# Designing a nanobody against an MJ1316 domain protein

Target, the MJ1316 RNA cyclic group end recognition domain-containing protein from Aciduliprofundum: MVRKILNEYKWRQDRDFNLIEVHYIDRLSPRGYAILKGEDIEDMGDRFIFTKNGMIPYHRVIRILYDGKIIYEKTRGYHNKYSKKP

Starting nanobody, numbered sequentially along its chain: QVQLQESGGGLVQAGGSLRLSCAVSGSISEIDSTDWYRQAPGKQRELVASLLSDGITTYADSVKGRFTITRDNAKNTVYLQMNSLKPEDTAVYYCHAVILTADSGPLFKHYWGQGTQVTVSS

This is the structural model for those sequences.
């Protein structure tokens, strides 16, 4: 879960949260997503990542990177319909 | 430039029903959630019902089985059907939504209606 991963990296003593990048859906962007850096995250709420300029629902997150390495990637097509293909 | 307008409040006897409406208008790109809150005099505003963009609903324990939140996507309108009303349901009911506007870039913001009074007499 996105919230759990972000909280783990925020509070672990051996991690630098400033090395976090969150990639999230932005349908207005030519590449289809925008990037939120760990330094711009103010808080992790129940359903939203809070920033100075607004919020991002966790379900819009497609990837999380730490120090340039992917640590979370949203599984495409995951839900009951596709997991029960005939 | 997003506006939330509640309607459907009023006076009703205990055991009765009301249907609240919240019309959402403006330059809307996406709605993440729509919610109903209520605030009785001297109390904090409390969440009553939520409807998420994926269709998941949640309810406060005090209203489960009596209240139902629904959405008409064609009208951008959210409803709260309130059945078996009790005097303790008396409050101002507020529509709330988390909305992405065309002008806000990729970030969602909170929006609130002005509220509608529901009064349940014994």
């Amino acid at each position: 879960m996105v919230r759990k991963i972000l909280n783990e990296y925020k509070w672990r003593q051996d991690r630098d949260f400033n090395l976090i990048e969150v990639h999230y859906i932005d349908r207005l962007s030519p590449r289809g997503y925008a990037i939120l850096k760990g330094e711009d995250i103010e808080d992790m709420g129940d359903r939203f990542i809070f920033t100075k300029n607004g919020m991002i629902p966790y379900h819009r997150v497609i990837r999380i990177l730490y120090d340039g390495k992917i640590i979370y990637e949203k599984t495409r097509g995951y839900h009951n319909k596709y997991s029960k293909k005939p | 430039q997003v506006q939330l307008q509640e309607s459907g409040g009023g006076l009703v006897q205990a055991g009765g029903s009301l249907r609240l409406s919240c019309a959402v208008s403006g330059s809307i790109s996406e709605i993440d959630s729509t919610d109903w809150y209520r605030q009785a005099p001297g109390k904090q505003r409390e969440l009553v019902a939520s409807l998420l963009s994926d269709g998941i609903t949640t309810y406060a324990d005090s209203v489960k089985g009596r209240f139902t939140i629904t959405r008409d996507n064609a009208k951008n309108t959210v409803y709260l059907q309130m059945n078996s009303l009790k005097p303790e349901d008396t409050a101002v009911y507020y529509c709330h939504a988390v909305i992405l506007t065309a002008d806000s870039g990729p970030l969602f913001k909170h929006y609130w209606g002005q509220g509608t009074q529901v009064t349940v007499s014994s």

All structures and binding outcomes here are computed predictions, not measurements.

## Design 1: S33Q+P106V+L107F

The binder's S33 grazes target R47, while in CDR3 its P106 rests on target Y24 and D26, and its L107 on N53, G54 and I56. Is this variant expected to keep, gain or lose binding?

Prediction: Likely to lose binding. It has no reliable modelled pose, so no single replacement can be blamed.

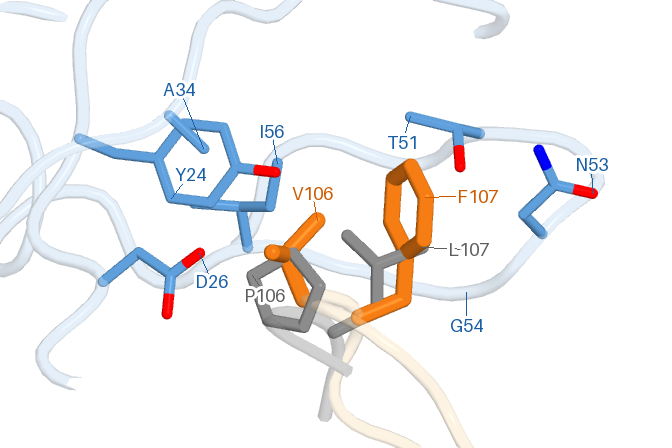
L107F and P106V near target Y24, D26, N53 and I56, with old side chains gray, new ones orange and target residues blue. Throughout, dashed lines are the polar contacts of just the one model drawn; the text counts only contacts that most of the models share.

## Design 2: L52Q+P106M+L107V

The binder's L52, in CDR2, brushes target R47, and P106 and L107 sit as before. True or false: this variant binds less tightly than the starting design.

Prediction: True, much less tightly. Its placement is uncertain. Shortening L107 may remove useful nonpolar contact, though that is untested alone.

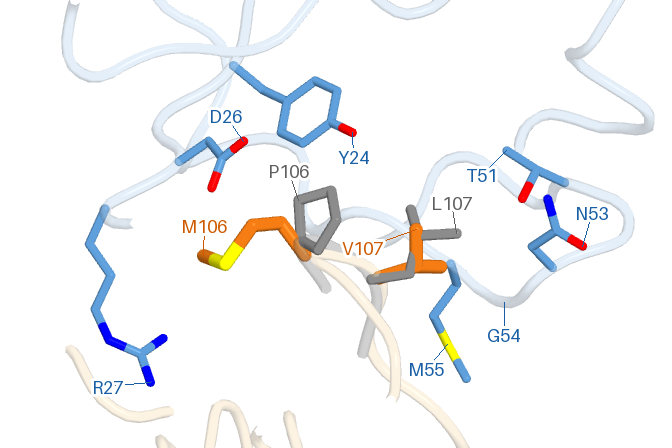
L107V and P106M near target Y24, D26, N53 and G54.

## Design 3: S53Q+P106I

The binder's S53 lightly touches target H59, and its P106 lies against target Y24 and D26. Do these replacements improve affinity?

Prediction: No, affinity drops. No dependable pose emerges. Proline restricts the backbone, so isoleucine might loosen CDR3, but S53Q could also be responsible.

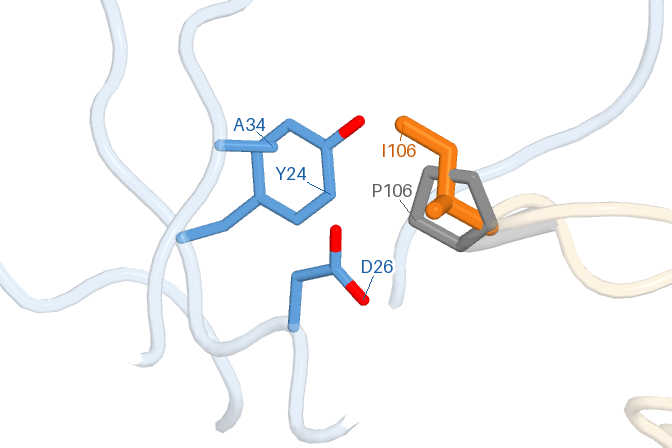
P106I beside target Y24, D26 and A34.

## Design 4: P106I+H110L

Further along CDR3 from P106 and its target neighbors Y24 and D26, the binder's H110 leans on target M55. Is this pair an upgrade for binding?

Prediction: No, it's a downgrade, again without a trustworthy pose. P106I is shared with design 3, which makes it a suspect without proving the case.

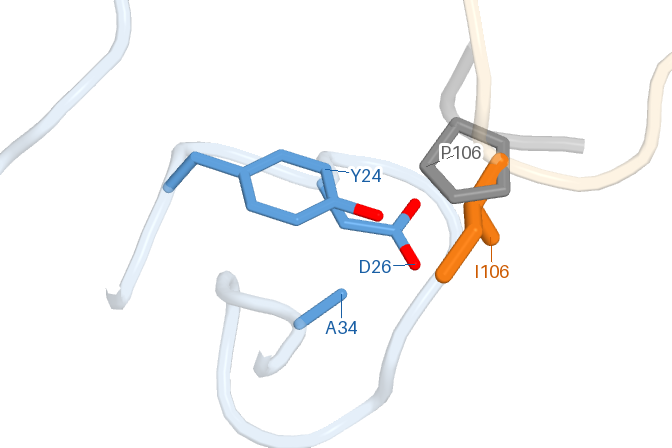
P106I with target Y24, D26 and A34.

## Design 5: H110Q

Here only the binder's H110, which contacts target M55, is replaced. Should we expect binding to hold, rise or fall?

Prediction: Likely to rise greatly, and H110Q is carried forward. Q110 still touches target M55, but contacts shift elsewhere. The binder's D32 trades its salt bridge with target R47 for one with R60, while R47 gains a salt bridge from binder D35 and a hydrogen bond from framework Y37. Flexible glutamine may let the binder settle better than the histidine ring does.

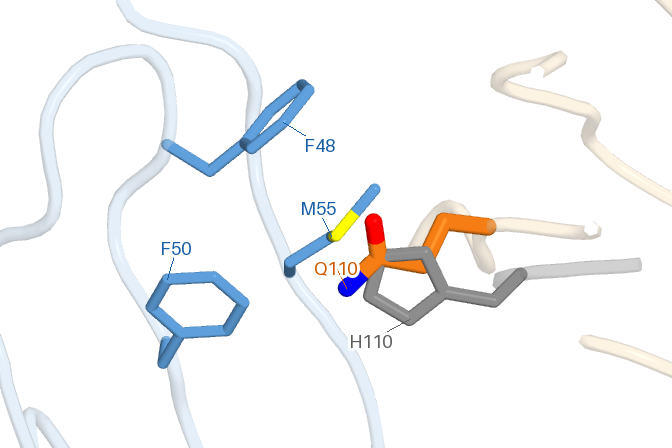
H110Q beside target F48, F50 and M55.

## Design 6: D35K+P106R+K109S

The binder's D35 pairs with target R47, its P106 touches Y24, and its K109 skims N53 and M55. True or false: this variant binds less tightly than the best design so far.

Prediction: True, by a wide margin. The pose is unresolved, but lysine in place of an acid beside target R47 would plausibly turn attraction into repulsion. P106R adds further positive charge.

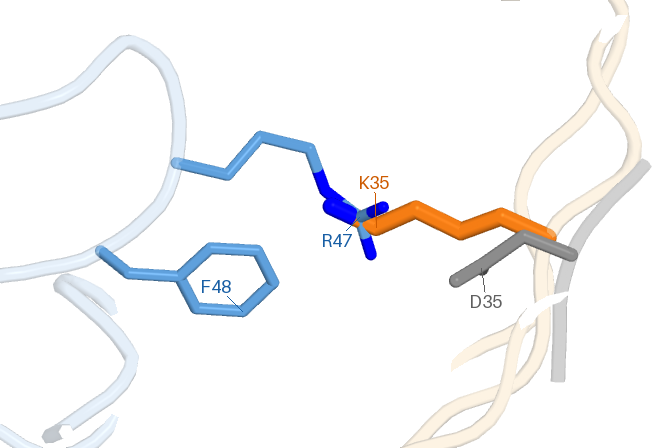
D35K near target R47 and F48, with the variant laid onto the earlier design's pose.

## Design 7: S53D+L100M+K109N

The binder's S53 and L100 make no lasting target contact, and its K109 only grazes target N53 and M55. Does this combination improve affinity?

Prediction: Yes, affinity improves, and all three replacements stay. Binder D53 forms salt bridges with target R27 and R60. M100 brushes target D26 and L28, and N109 brushes N53, G54 and M55. Matching an acid to the arginines is the likeliest benefit, though it is not isolated. The gain comes despite binder H96 leaving target F48 and binder E30 nearing the like-charged target D26.

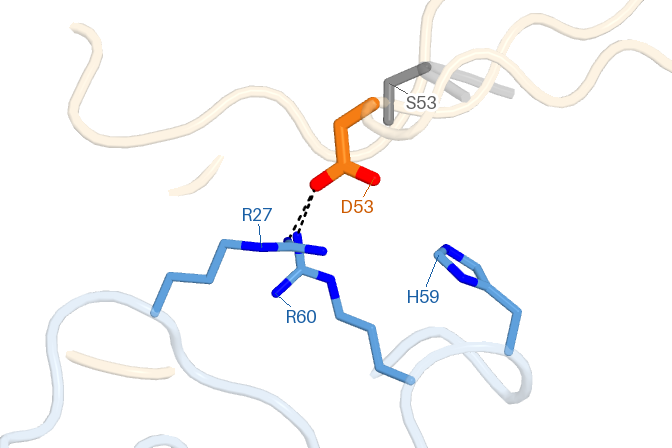
S53D among target R27, H59 and R60.

## Design 8: V98Y+F108V

In CDR3, V98 sits against target F48 and M55. The binder's F108 covers target M55, P57 and R60 and makes a backbone-to-backbone hydrogen bond with M55. Is this variant an upgrade for binding?

Prediction: No, it's a large downgrade. Y98 keeps the same partners. V108 retains the backbone bond and reaches target F48 but loses R60, and binder D32 fits less closely against target H59 and R60. Tyrosine may crowd the patch, or valine may leave it underfilled.

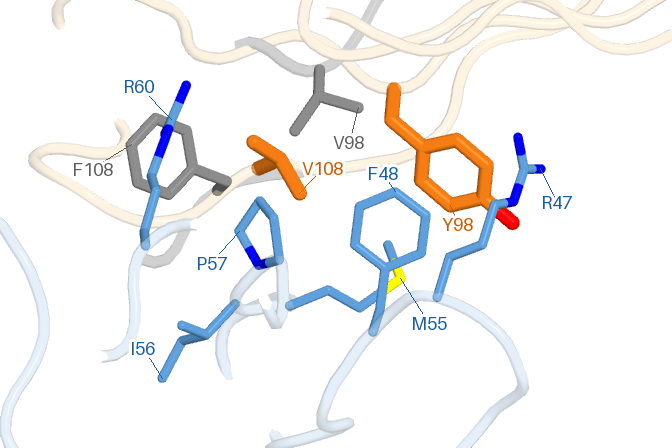
F108V and V98Y near target F48, M55, P57 and R60.

## Design 9: D32F+L107M+N109R

In CDR1, D32 lies against target P57, hydrogen-bonds to H59 and pairs with R60. The binder's L107 contacts target N53, G54 and I56, and its N109 skims N53, G54 and M55. Will binding be kept, gained or lost?

Prediction: Likely lost in part, with a shifted pose. F32 meets target F48, P57 and H59, M107 adds T51, and R109 hydrogen-bonds to the N53 backbone. However, the polar bonds of binder D32 disappear, as do those from binder S33 and D35 to target R47. The added contacts apparently cannot compensate.

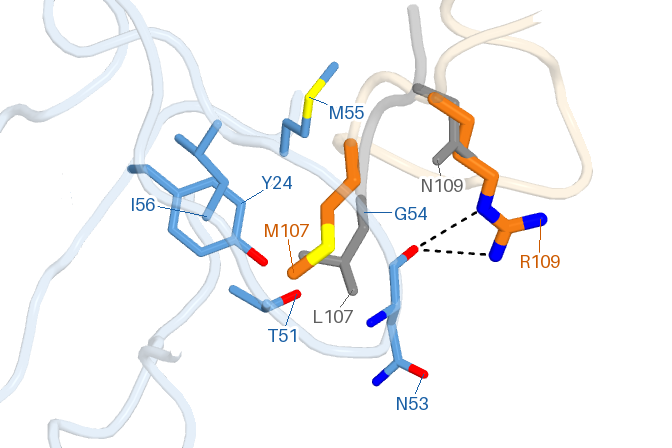
L107M and N109R near target T51, N53, G54 and I56.

## Design 10: E30L+A102P

The binder's E30 forms salt bridges with target R27 and R60 but lies near the negative D26. Its A102 has no persistent target contact. True or false: this variant binds less tightly than the best design so far.

Prediction: False; it binds more tightly, and both replacements are kept. L30 merely grazes target L28 and R60, P102 stays clear, and binder S33 loses its hydrogen bond to target R47. The contacts do not readily explain the gain. Relief of repulsion or a stiffer CDR3 might contribute.

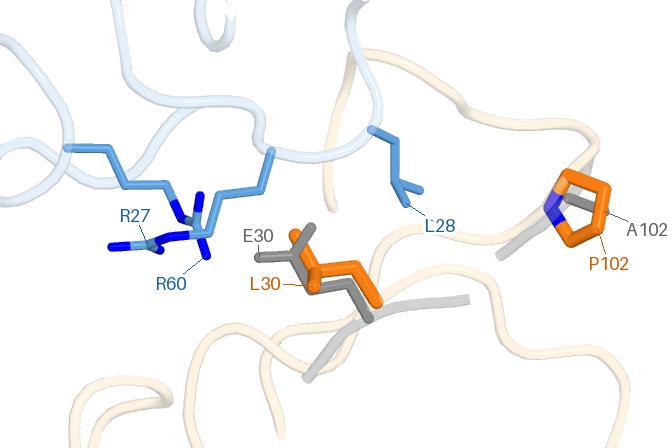
E30L and A102P, shown with target R27, L28 and R60.

## Design 11: V98L

The binder's V98 nestles against target F48 and M55. Does the longer leucine improve affinity?

Prediction: No, affinity drops. L98 keeps both partners and adds target P57, so touching more does not guarantee fitting better. The site probably suits valine's compact shape.

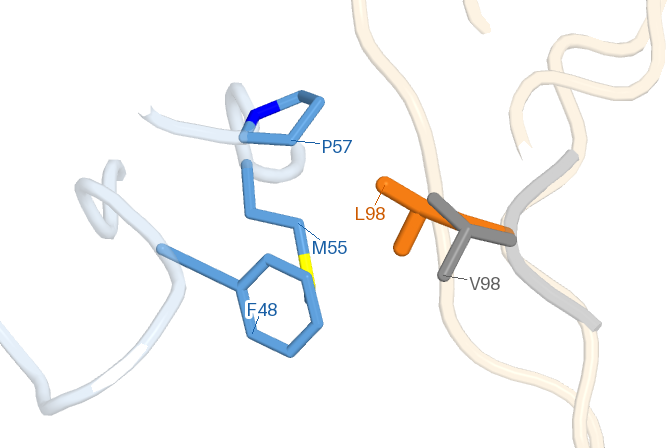
V98L against target F48, M55 and P57.

## Design 12: P106E+F108R+Q110F

The binder's P106 now touches target A34 and hydrogen-bonds through its backbone to Y24. Its F108 spans target M55, P57 and R60, and its Q110 meets F48 and M55. Is this variant an upgrade for binding?

Prediction: No, it's a steep downgrade, with no credible pose. Arginine at 108 would bring positive charge onto a largely nonpolar patch beside target R60, one possible cause among the three replacements.

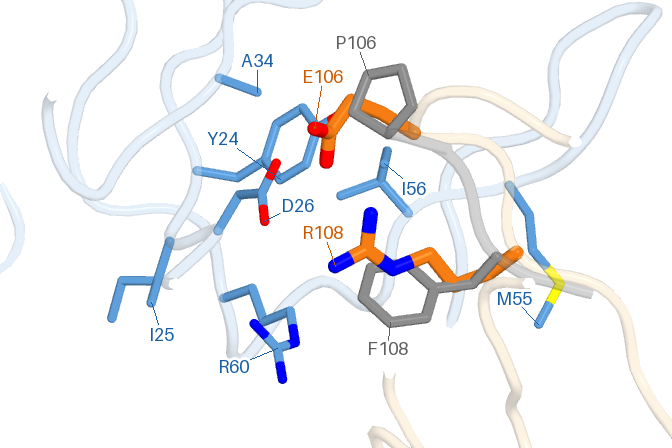
F108R and P106E near target Y24, D26, M55 and R60, with the variant laid onto the earlier design's pose.

## Design 13: D32T+L107Q+F108Q

The binder's D32 bonds to target H59 and R60, while its L107 and F108 lie along the target from N53 to P57. Is this variant expected to keep, gain or lose binding?

Prediction: Likely to lose a great deal. It cannot be placed reliably. Removing the acid and making both hydrophobic side chains polar probably weakens charge pairing and packing together.

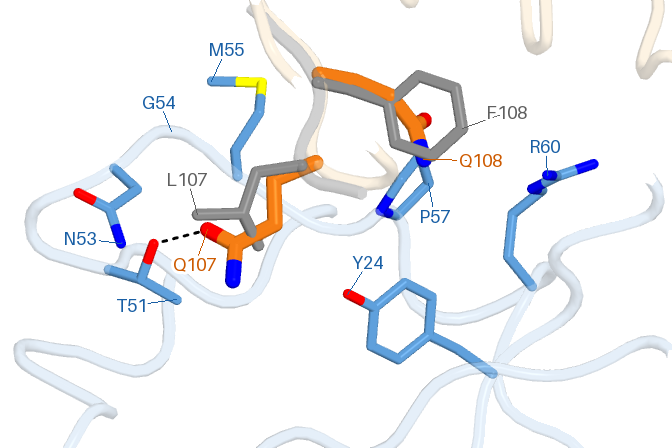
L107Q and F108Q near target N53, G54, M55, P57 and R60.

## Design 14: V98T

Threonine resembles the binder's V98, which touches target F48 and M55, but has a hydroxyl in place of one methyl. True or false: V98T binds less tightly than the best design so far.

Prediction: True, it binds less tightly. T98 holds on to target F48 but loses M55. Together with V98L, this suggests the site needs a side chain both small and nonpolar.

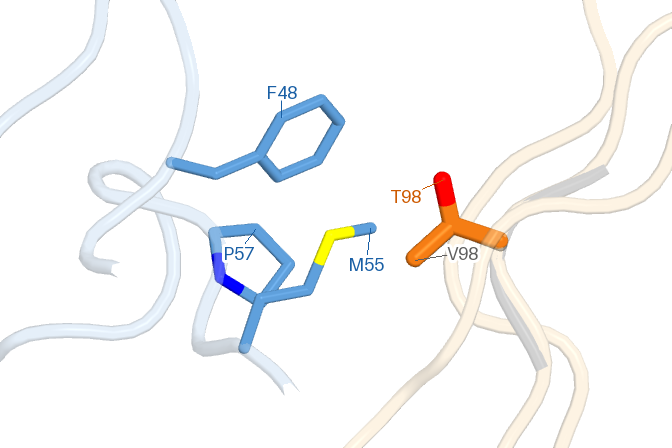
V98T beside target F48, M55 and P57.

## Design 15: D32H+L107S+Q110I

The binder's D32 bonds to target H59 and R60, its L107 rests on N53, G54 and I56, and its Q110 on F48 and M55. Do these replacements improve affinity?

Prediction: No, affinity drops sharply. H32 hydrogen-bonds to target R60 without the salt bridge, S107 touches only G54, and I110 keeps the same neighbors. Binder V98 also loses target M55. Lost charge pairing and packing seem to outweigh a new hydrogen bond from binder D54 to target H59.

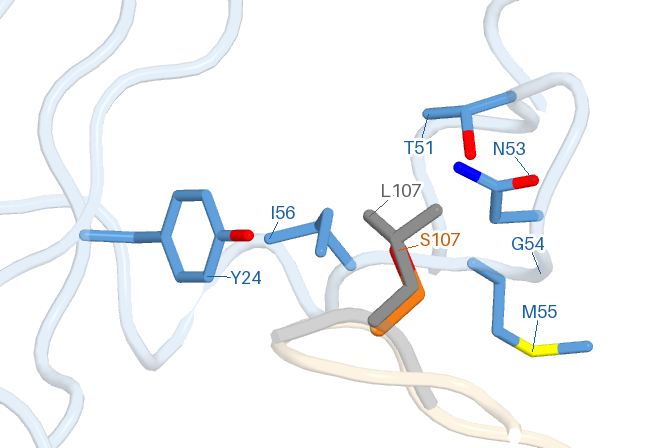
L107S near target N53, G54 and I56.

## Design 16: L30D+P106A+N109K

The binder's L30 brushes target L28 and R60, its P106 touches A34 and bonds to Y24, and its N109 skims N53, G54 and M55. Is this variant an upgrade for binding?

Prediction: No, it's a sideways move, and is not adopted. D30 restores salt bridges with target R27 and R60, A106 keeps the backbone bond to Y24 but leaves A34, and K109 remains peripheral. These positions may tolerate such replacements, or their effects may cancel.

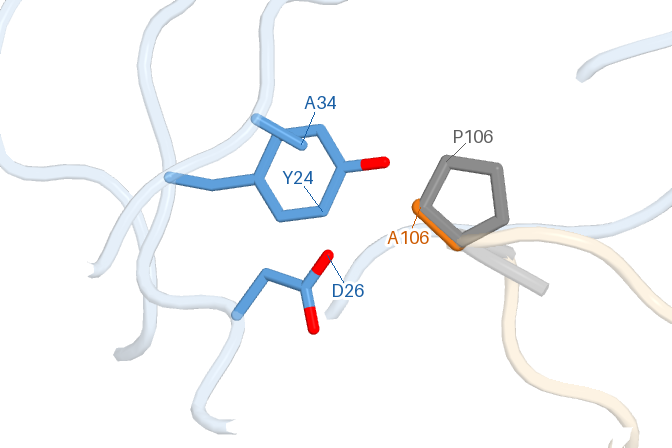
P106A beside target Y24, D26 and A34.

## Design 17: D32W+D53Q+N109H

The binder's D32 and D53 both pair with target R60, D32 also bonding to H59 and D53 to R27. Its N109 lightly touches target N53, G54 and M55. Should binding hold, rise or fall?

Prediction: Likely to fall a long way. W32 spreads over target F48, P57, H59 and R60, and H109 bonds to the N53 backbone, but Q53 has no lasting contact and binder P106 loses its bond to target Y24. Removing both acids from the arginines is the most plausible cause.

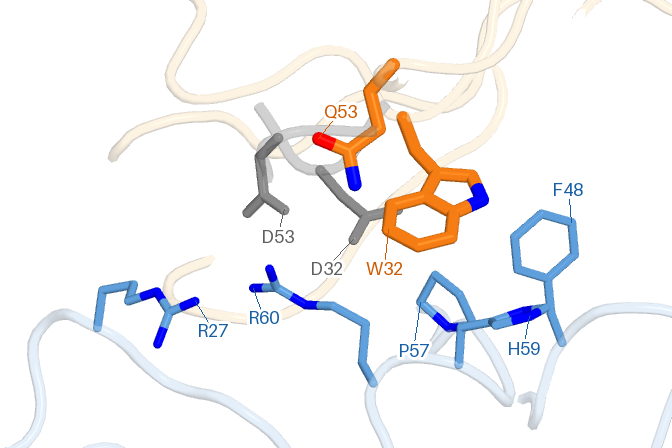
D32W and D53Q near target R27, F48, H59 and R60.

## What this target wants from a binder

The best design overall is design 10, carrying E30L+S53D+L100M+A102P+K109N+H110Q. It has a confidently modelled interface and is predicted to bind far better than the start.

Final sequence: QVQLQESGGGLVQAGGSLRLSCAVSGSISLIDSTDWYRQAPGKQRELVASLLDDGITTYADSVKGRFTITRDNAKNTVYLQMNSLKPEDTAVYYCHAVIMTPDSGPLFNQYWGQGTQVTVSS

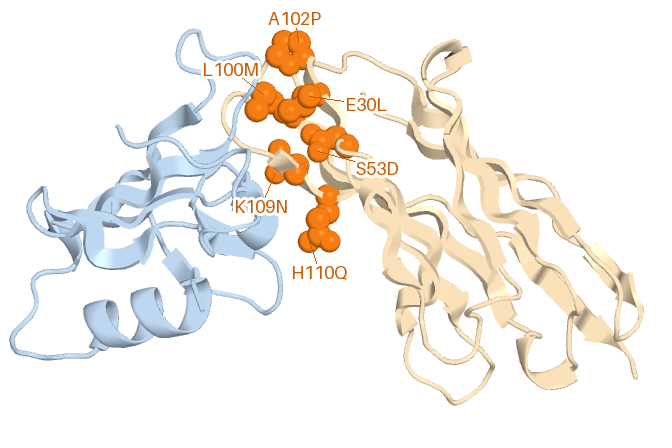
The whole final complex, with the target pale blue, the binder pale orange and side chains that differ from the start as orange spheres.

The predictions favor acids at binder positions 32 and 53, facing target R27, H59 and R60, with L52 against H59 and Y37 hydrogen-bonding to R47. Along target F48 and N53 to P57, they favor compact, nonpolar V98, hydrophobic L107 and aromatic F108, whose backbone bonds to target M55. Glutamine at binder position 110 gives the clearest single predicted gain. Position 106 appears to suit proline or alanine, while 30 and 109 look more permissive.

The predictions disfavor leucine or threonine at binder position 98. On the weaker evidence of combined replacements, they also argue against trading the acids at 32 and 53 for neutral side chains, shrinking 107 or 108 or making them polar, enlarging 106, and placing positive charge beside the target's arginines.